The starting design was a 66-residue minibinder that lay with one strand paired to a strand of its target, a bacterial cytosol non-specific dipeptidase, and a helix packed alongside.

Target sequence: MTQVDIAALSPQVVWQHFQTLCTIPRPSKHEQQLREFLRNWAESRNLETYVDEVGNLIIRKNATLGKEHVSGVILQGHLDMVTQANTGTVHDFFKDPIQPVLEDGWLIAKDTTLGADNGIGVALALAVLDSNDIAHGPIEVLLTVDEEAGMSGARLLQAGVLKGKWLFNIDTEEWGSYILAVLEVLMLK

Starting binder sequence: QPRKLYFIQLTIYPSRNAKGRPTLGVSAEPVPDEDDDDDDMDEDDEEEMEEVVSDVLPLANYLLSQ

Predicted complex (target, then binder):
Amino acid sequence: MTQVDIAALSPQVVWQHFQTLCTIPRPSKHEQQLREFLRNWAESRNLETYVDEVGNLIIRKNATLGKEHVSGVILQGHLDMVTQANTGTVHDFFKDPIQPVLEDGWLIAKDTTLGADNGIGVALALAVLDSNDIAHGPIEVLLTVDEEAGMSGARLLQAGVLKGKWLFNIDTEEWGSYILAVLEVLMLK
Amino acid sequence: QPRKLYFIQLTIYPSRNAKGRPTLGVSAEPVPDEDDDDDDMDEDDEEEMEEVVSDVLPLANYLLSQ
Repeated sequence: MTQVDIAALSPQVVWQHFQTLCTIPRPSKHEQQLREFLRNWAESRNLETYVDEVGNLIIRKNATLGKEHVSGVILQGHLDMVTQANTGTVHDFFKDPIQPVLEDGWLIAKDTTLGADNGIGVALALAVLDSNDIAHGPIEVLLTVDEEAGMSGARLLQAGVLKGKWLFNIDTEEWGSYILAVLEVLMLK
Repeated sequence: QPRKLYFIQLTIYPSRNAKGRPTLGVSAEPVPDEDDDDDDMDEDDEEEMEEVVSDVLPLANYLLSQ
């Protein structure tokens, strides 16, 4: 049995974060394991965190020197993934890691959903938070529970929780979310 | 005067770099406000939006090149 080390894929920083997310169960309406992991991850890096009453996670990163007056940016994703498995598959989405493999030039999870939506988007947001060699204005990462991600930003702004002006909803281009998430990035030519 | 949150769709997709090697790409597109028939974004905000997109896309592309 060959496990591909996706952390060796380009771009490594994104795939390393995605690999970590694959190890943490995150079914819809049961995102608490990932939320707590990410809250602890952020605080260990001296990033401010906030969890609202419905369980959305906000991680804040200060602007770099000289960018303090730039309008703030919010990077939005959702914590959960679609959890589906082929008939006869033994996989506990509350306990078992997703196991990505490379097969015929495609990144897949055999017999389960891969979690590329929104795991790759969240991985990019984490890579931004984890960076220390890029100049940027104030950043907030908003990670929502469940599928109702789009309007939580407006609610949190009205509540005075979000400080940014520009919300970037991070999405992955369509991939068959129930059968296979398919990624062609390893095919040469 | 009212504080407004502007939405931009950031899409991550499979791509190839300038040398033809596999990577991830990113694109950004402003999201129209479906409940507002009049565009109330003023010219200063439109200019700032173009700047913000220009800053975010290079940041994302830099990280994706690592």

On the binder's first strand, Y6, I8, L10 and I12 made backbone hydrogen bonds along target K165 to E173. Its helix covered target W166, F168, V128 and I134, while L24 on its second strand met target P11 and W15. All structures and outcomes described here were computed, and none was verified by experiment. Each variant was built on the best design so far, called the template.

## Variant 1: Y6E and V52D

Binder Y6 lay against target K165 and W166, and V52 against target W166 and F168. The predicted effect of Y6E with V52D was to weaken binding. E6 kept the strand pairing, but D52 lost F168, and binder D45 and E48 lost their salt bridges to K165. The added carboxylates probably suited this aromatic patch poorly.

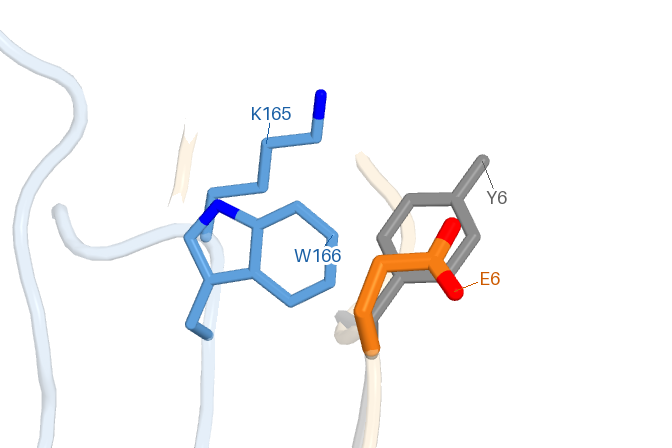
Y6E beside target K165 and W166, with the old side chain gray, the new one orange and target residues blue. Dashes in these pictures mark polar contacts in a single prediction; the text goes by what most predictions agree on, which may be fewer bonds.

## Variant 2: L5F and L24M

Binder loop residue L5 touched target G153, L157, K165 and L167, while L24 touched target P11 and W15. Carrying L5F and L24M, the binder was predicted to bind less readily. F5 exchanged G153 and L167 for target A154, and M24 exchanged P11 for target I120. Both remained hydrophobic, suggesting a problem of shape.

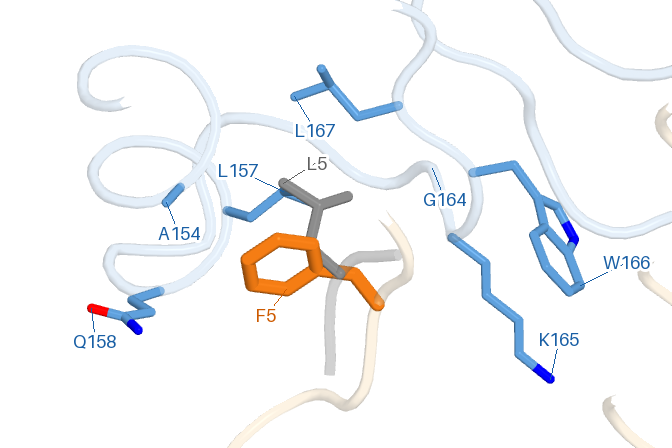
L5F among target A154, L157, K165 and L167.

## Variant 3: L10H and P14L

On the binder's first strand, L10 rested on target F168 and I170, and P14 on target W175. With L10H and P14L, the modelled grip loosened greatly. No reliable placement emerged, so contacts could not explain the loss, although burying polar histidine among hydrophobic residues may have been costly.

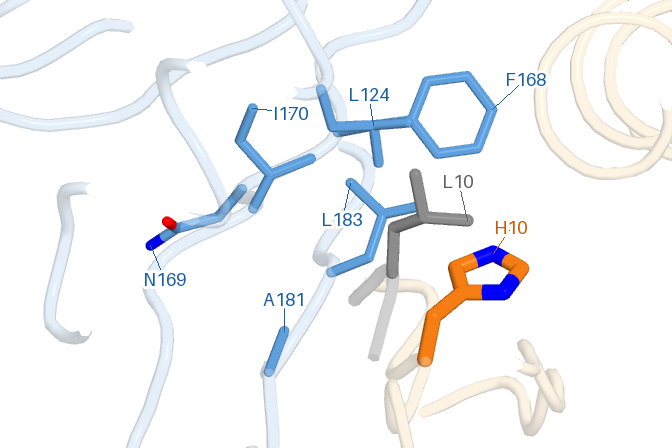
L10H near target L124, F168 and I170.

## Variant 4: Y13R and L59I

Binder strand residue Y13 only grazed target E173, and helix residue L59 met target V128 and I134. Y13R and L59I left predicted affinity about the same, and the template stood. R13 found no lasting partner and I59 kept both neighbours, which may explain the tolerance, though binder L5 lost target L157.

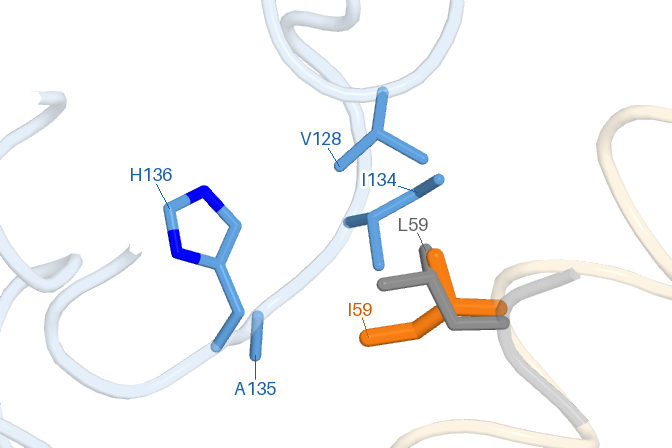
L59I beside target V128 and I134.

## Variant 5: R3K and Y6F

Binder loop residue R3 hydrogen-bonded to the backbone of target K163, and Y6 lay against target K165 and W166. When R3K and Y6F were introduced, computed binding was essentially unchanged, and neither was kept. K3 merely brushed K163, while F6 preserved the tyrosine's contacts, suggesting that the hydroxyl was dispensable.

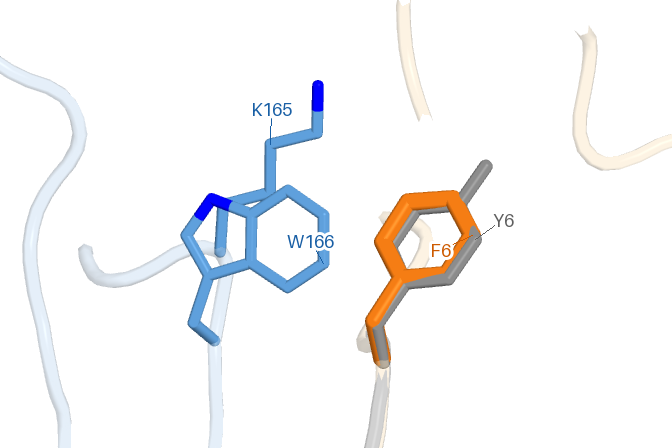
Y6F beside target K165 and W166.

## Variant 6: L10Y and V52Y

Binder L10 touched target F168 and I170, and V52 touched target W166 and F168. Together, L10Y and V52Y were predicted to weaken binding. Y10 added target L124, and Y52 reached target V70, S71 and V73. However, binder positions 52 and 56 lost F168, and binder E48 lost its hydrogen bond to W166. The larger rings may have displaced the helix.

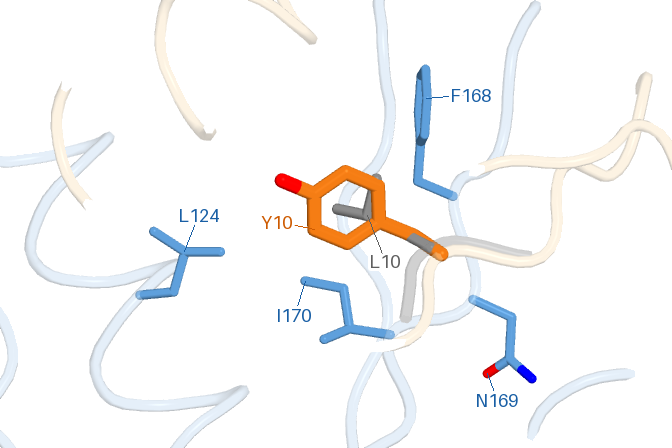
L10Y among target L124, F168 and I170.

## Variant 7: V53I and L64F

In the binder's helix, V53 touched target F168 and L64 touched target P11. With V53I and L64F, the binder was predicted to bind more readily, and this variant became the template. I53 stayed on F168, F64 spanned target P11, V14 and L124, and binder A60 also met L124. Fuller hydrophobic packing probably helped, though neither substitution was tested alone.

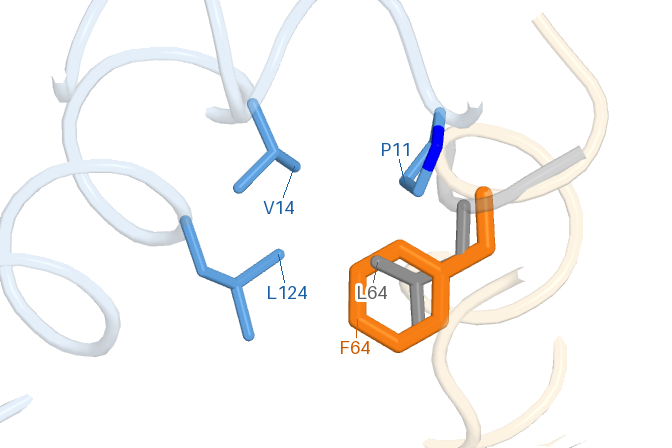
L64F beside target P11, V14 and L124.

## Variant 8: L24D and D45E

Binder L24 lay on target P11 and W15, and helix residue D45 formed a salt bridge with target K165. The predicted grip of the L24D and D45E variant loosened sharply, and its position on the target was uncertain. D45E preserved the charge, so a carboxylate in the hydrophobic site of L24 seemed the likelier cause.

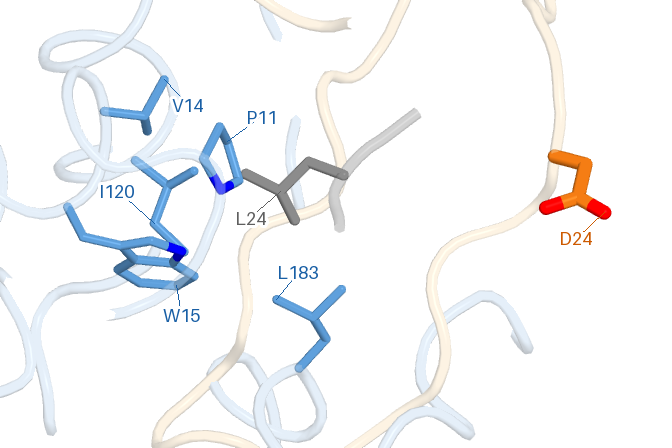
L24D, laid onto the template's pose, near target P11, V14 and W15.

## Variant 9: Y6F and Q9R

Binder Y6 contacted target K165 and W166, while Q9, on the same strand, hydrogen-bonded to target N169 and touched target D171. Y6F and Q9R raised predicted affinity, and both were carried forward. F6 kept its contacts; R9 gave up the N169 bonds but stayed against D171. Since Y6F had appeared neutral alongside R3K, a positive charge near this aspartate was the more plausible source of the gain.

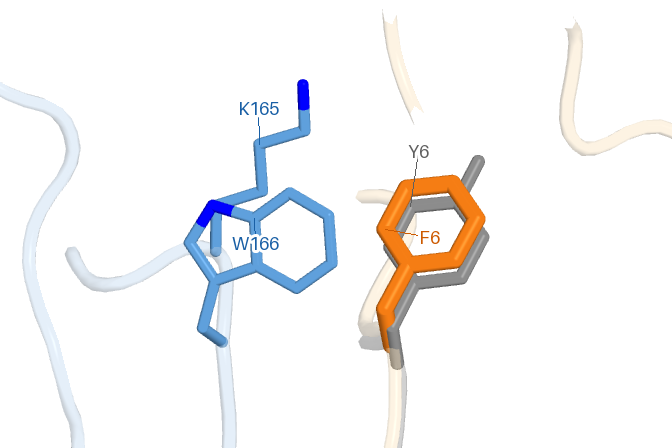
Y6F next to target K165 and W166.

## Variant 10: P14S and K19F

Binder P14 rested on target W175, whereas loop residue K19 had no stable contact. When P14S and K19F were introduced into the template, modelled binding was weakened. S14 lost W175 and only skimmed target I179, L180 and A181, F19 found no partner, and binder R9 left target D171. Losing the fit of proline against tryptophan may have contributed.

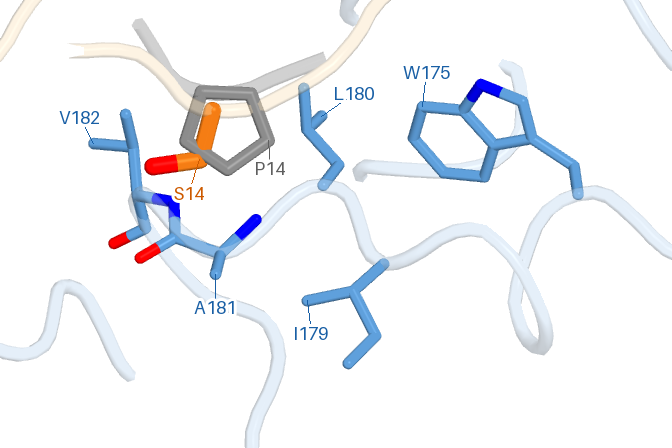
P14S near target W175, I179, L180 and A181.

## Variant 11: L5H and A60G

Binder L5 now touched target A154 and K165 and made a backbone hydrogen bond to target R155, while A60 touched target L124. The computed effect of L5H with A60G was to weaken binding. H5 shifted to target L162 and G164, and G60 lost L124. Both changes reduced hydrophobicity, and glycine may also have destabilized the helix.

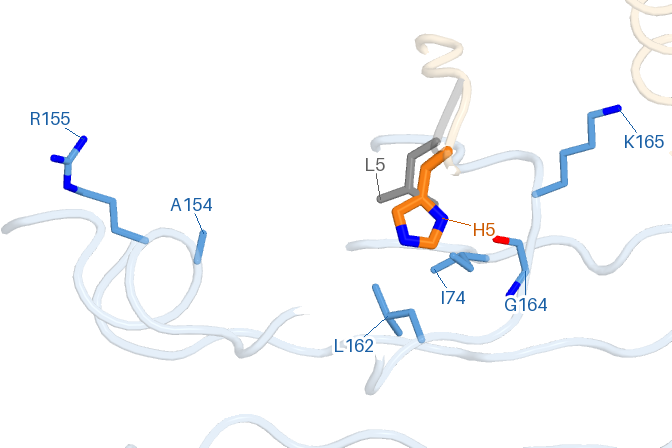
L5H among target A154, R155, L162 and G164.

## Variant 12: T23A and Y62R

T23, on the binder's second strand, grazed target S10 and P11, and helix residue Y62 lay against target D133 and hydrogen-bonded to it. Bearing T23A and Y62R, the binder was expected to bind less readily. A23 had no lasting contact, while R62 formed a salt bridge with D133 and touched target I134. The ion pair perhaps could not replace the ring's packing, though T23A may have shared the cost.

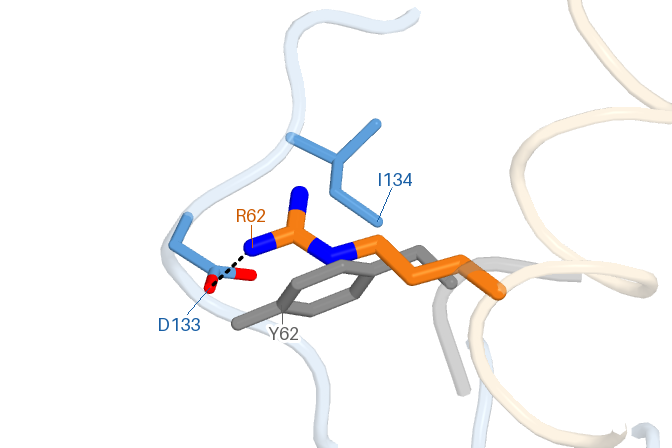
Y62R beside target D133 and I134.

## Variant 13: K4L and A60Y

Binder loop residue K4 lightly touched target K165, and A60 sat against target L124. With K4L and A60Y, the computed grip loosened greatly, and no dependable arrangement of the complex was found. Tyrosine may have been too large for the alanine's space, but there were no contacts to confirm this.

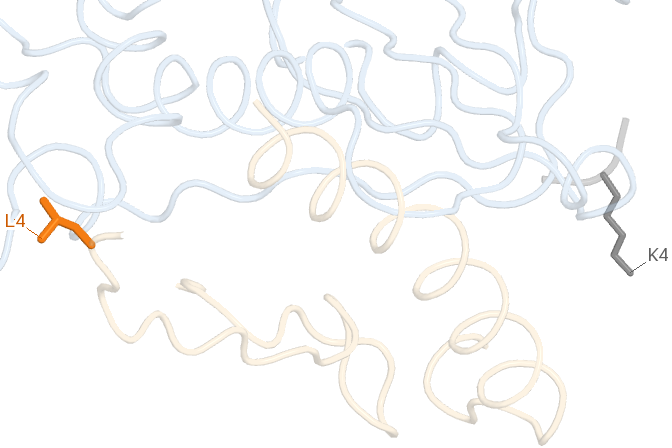
K4L, laid onto the template's pose, with no target residue close enough to be drawn.

## Variant 14: I8H and R21K

Binder I8 paired with target L167 and N169 and leaned on target F168, while R21, on the second strand, had no regular partner. I8H and R21K rendered predicted affinity far lower. H8 kept those contacts and added target W166, but binder V52 and V56 lost F168, and binder E48 lost its hydrogen bond to W166. Histidine probably disturbed the hydrophobic cluster shared by strand and helix.

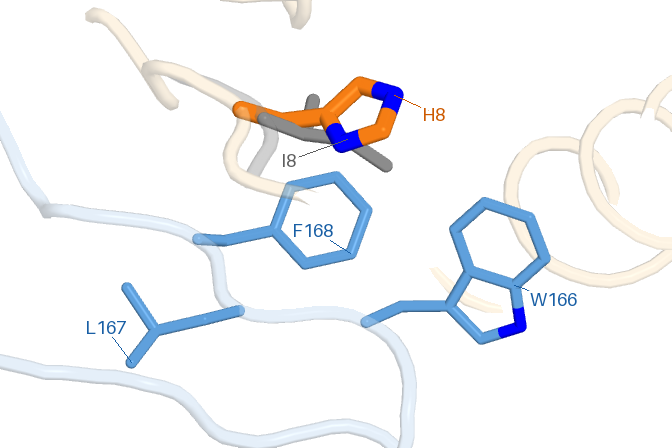
I8H beside target W166, L167 and F168.

## Variant 15: I12V and P58E

Binder I12 touched target I120, L124 and I170 and paired with the backbone of target D171; helix residue P58 made no persistent contact. When I12V and P58E were introduced, predicted binding was greatly improved, and the variant became the template. V12 kept only the backbone pairing and E58 had no stable partner, while binder R3 gained a hydrogen bond to target Q158 and binder L24 reached target V14. These contacts did not readily explain so large a gain. Removing proline may have steadied the helix, or valine may have eased crowding.

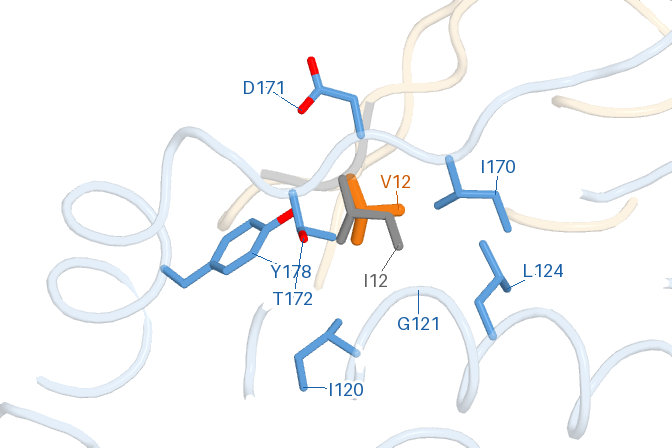
I12V among target I120, L124, I170 and D171.

## Variant 16: Q1S and E47A

Neither Q1, at the binder's amino terminus, nor E47, in its helix, consistently touched the target. With Q1S and E47A, predicted binding was neither stronger nor weaker, and the template was retained. The new residues also lacked partners, as would be expected outside the interface.

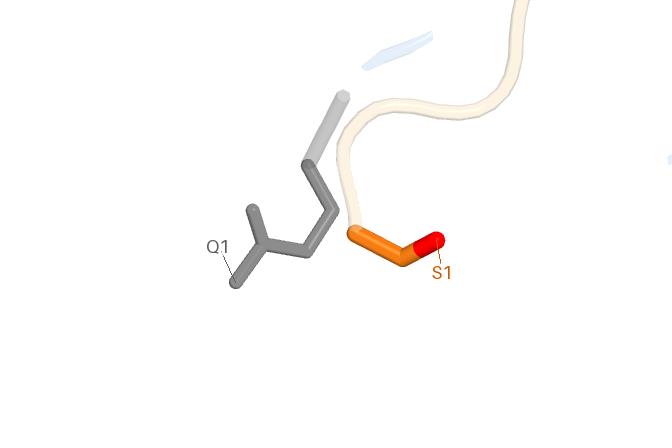
Q1S, with no target residue close enough to be drawn.

## The resulting design

The best design was variant 15, which carried Y6F, Q9R, I12V, V53I, P58E and L64F. Its interface was modelled with confidence, and it was predicted to bind far better than the starting design.

Final binder sequence: QPRKLFFIRLTVYPSRNAKGRPTLGVSAEPVPDEDDDDDDMDEDDEEEMEEVISDVLELANYLFSQ

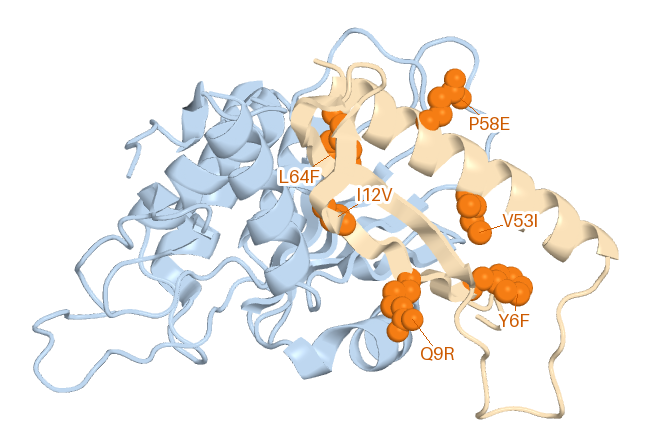
The final complex, with the target pale blue, the binder pale orange and side chains that differ from the start as orange spheres.

The predictions favored a binder strand paired along target K165 to D171 through positions 6, 8, 10 and 12. Its preferred side chains were an aromatic ring at 6 beside target W166, aliphatic residues at 8 and 10 against target F168, valine at 12, and arginine at 9, which formed a salt bridge with target D171 in the final model. Leucine at binder positions 5 and 24 and proline at 14 fared better than the alternatives tried.

In the binder's helix, the models favored V52, I53 and V56 over target F168, a small alanine at 60, tyrosine at 62 beside target D133, and phenylalanine at 64 across target P11, V14 and L124. Binder D45 and E48 complemented target K165, and the best helix had no proline at 58.

Because substitutions came in pairs, these preferences remained inferences. Taken together, the predictions argued against polar or charged residues at binder positions 5, 8, 10, 24 and 52, against bulky rings at 5, 10, 52 and 60, and against gaining new contacts at the expense of the packing around target W166 and F168.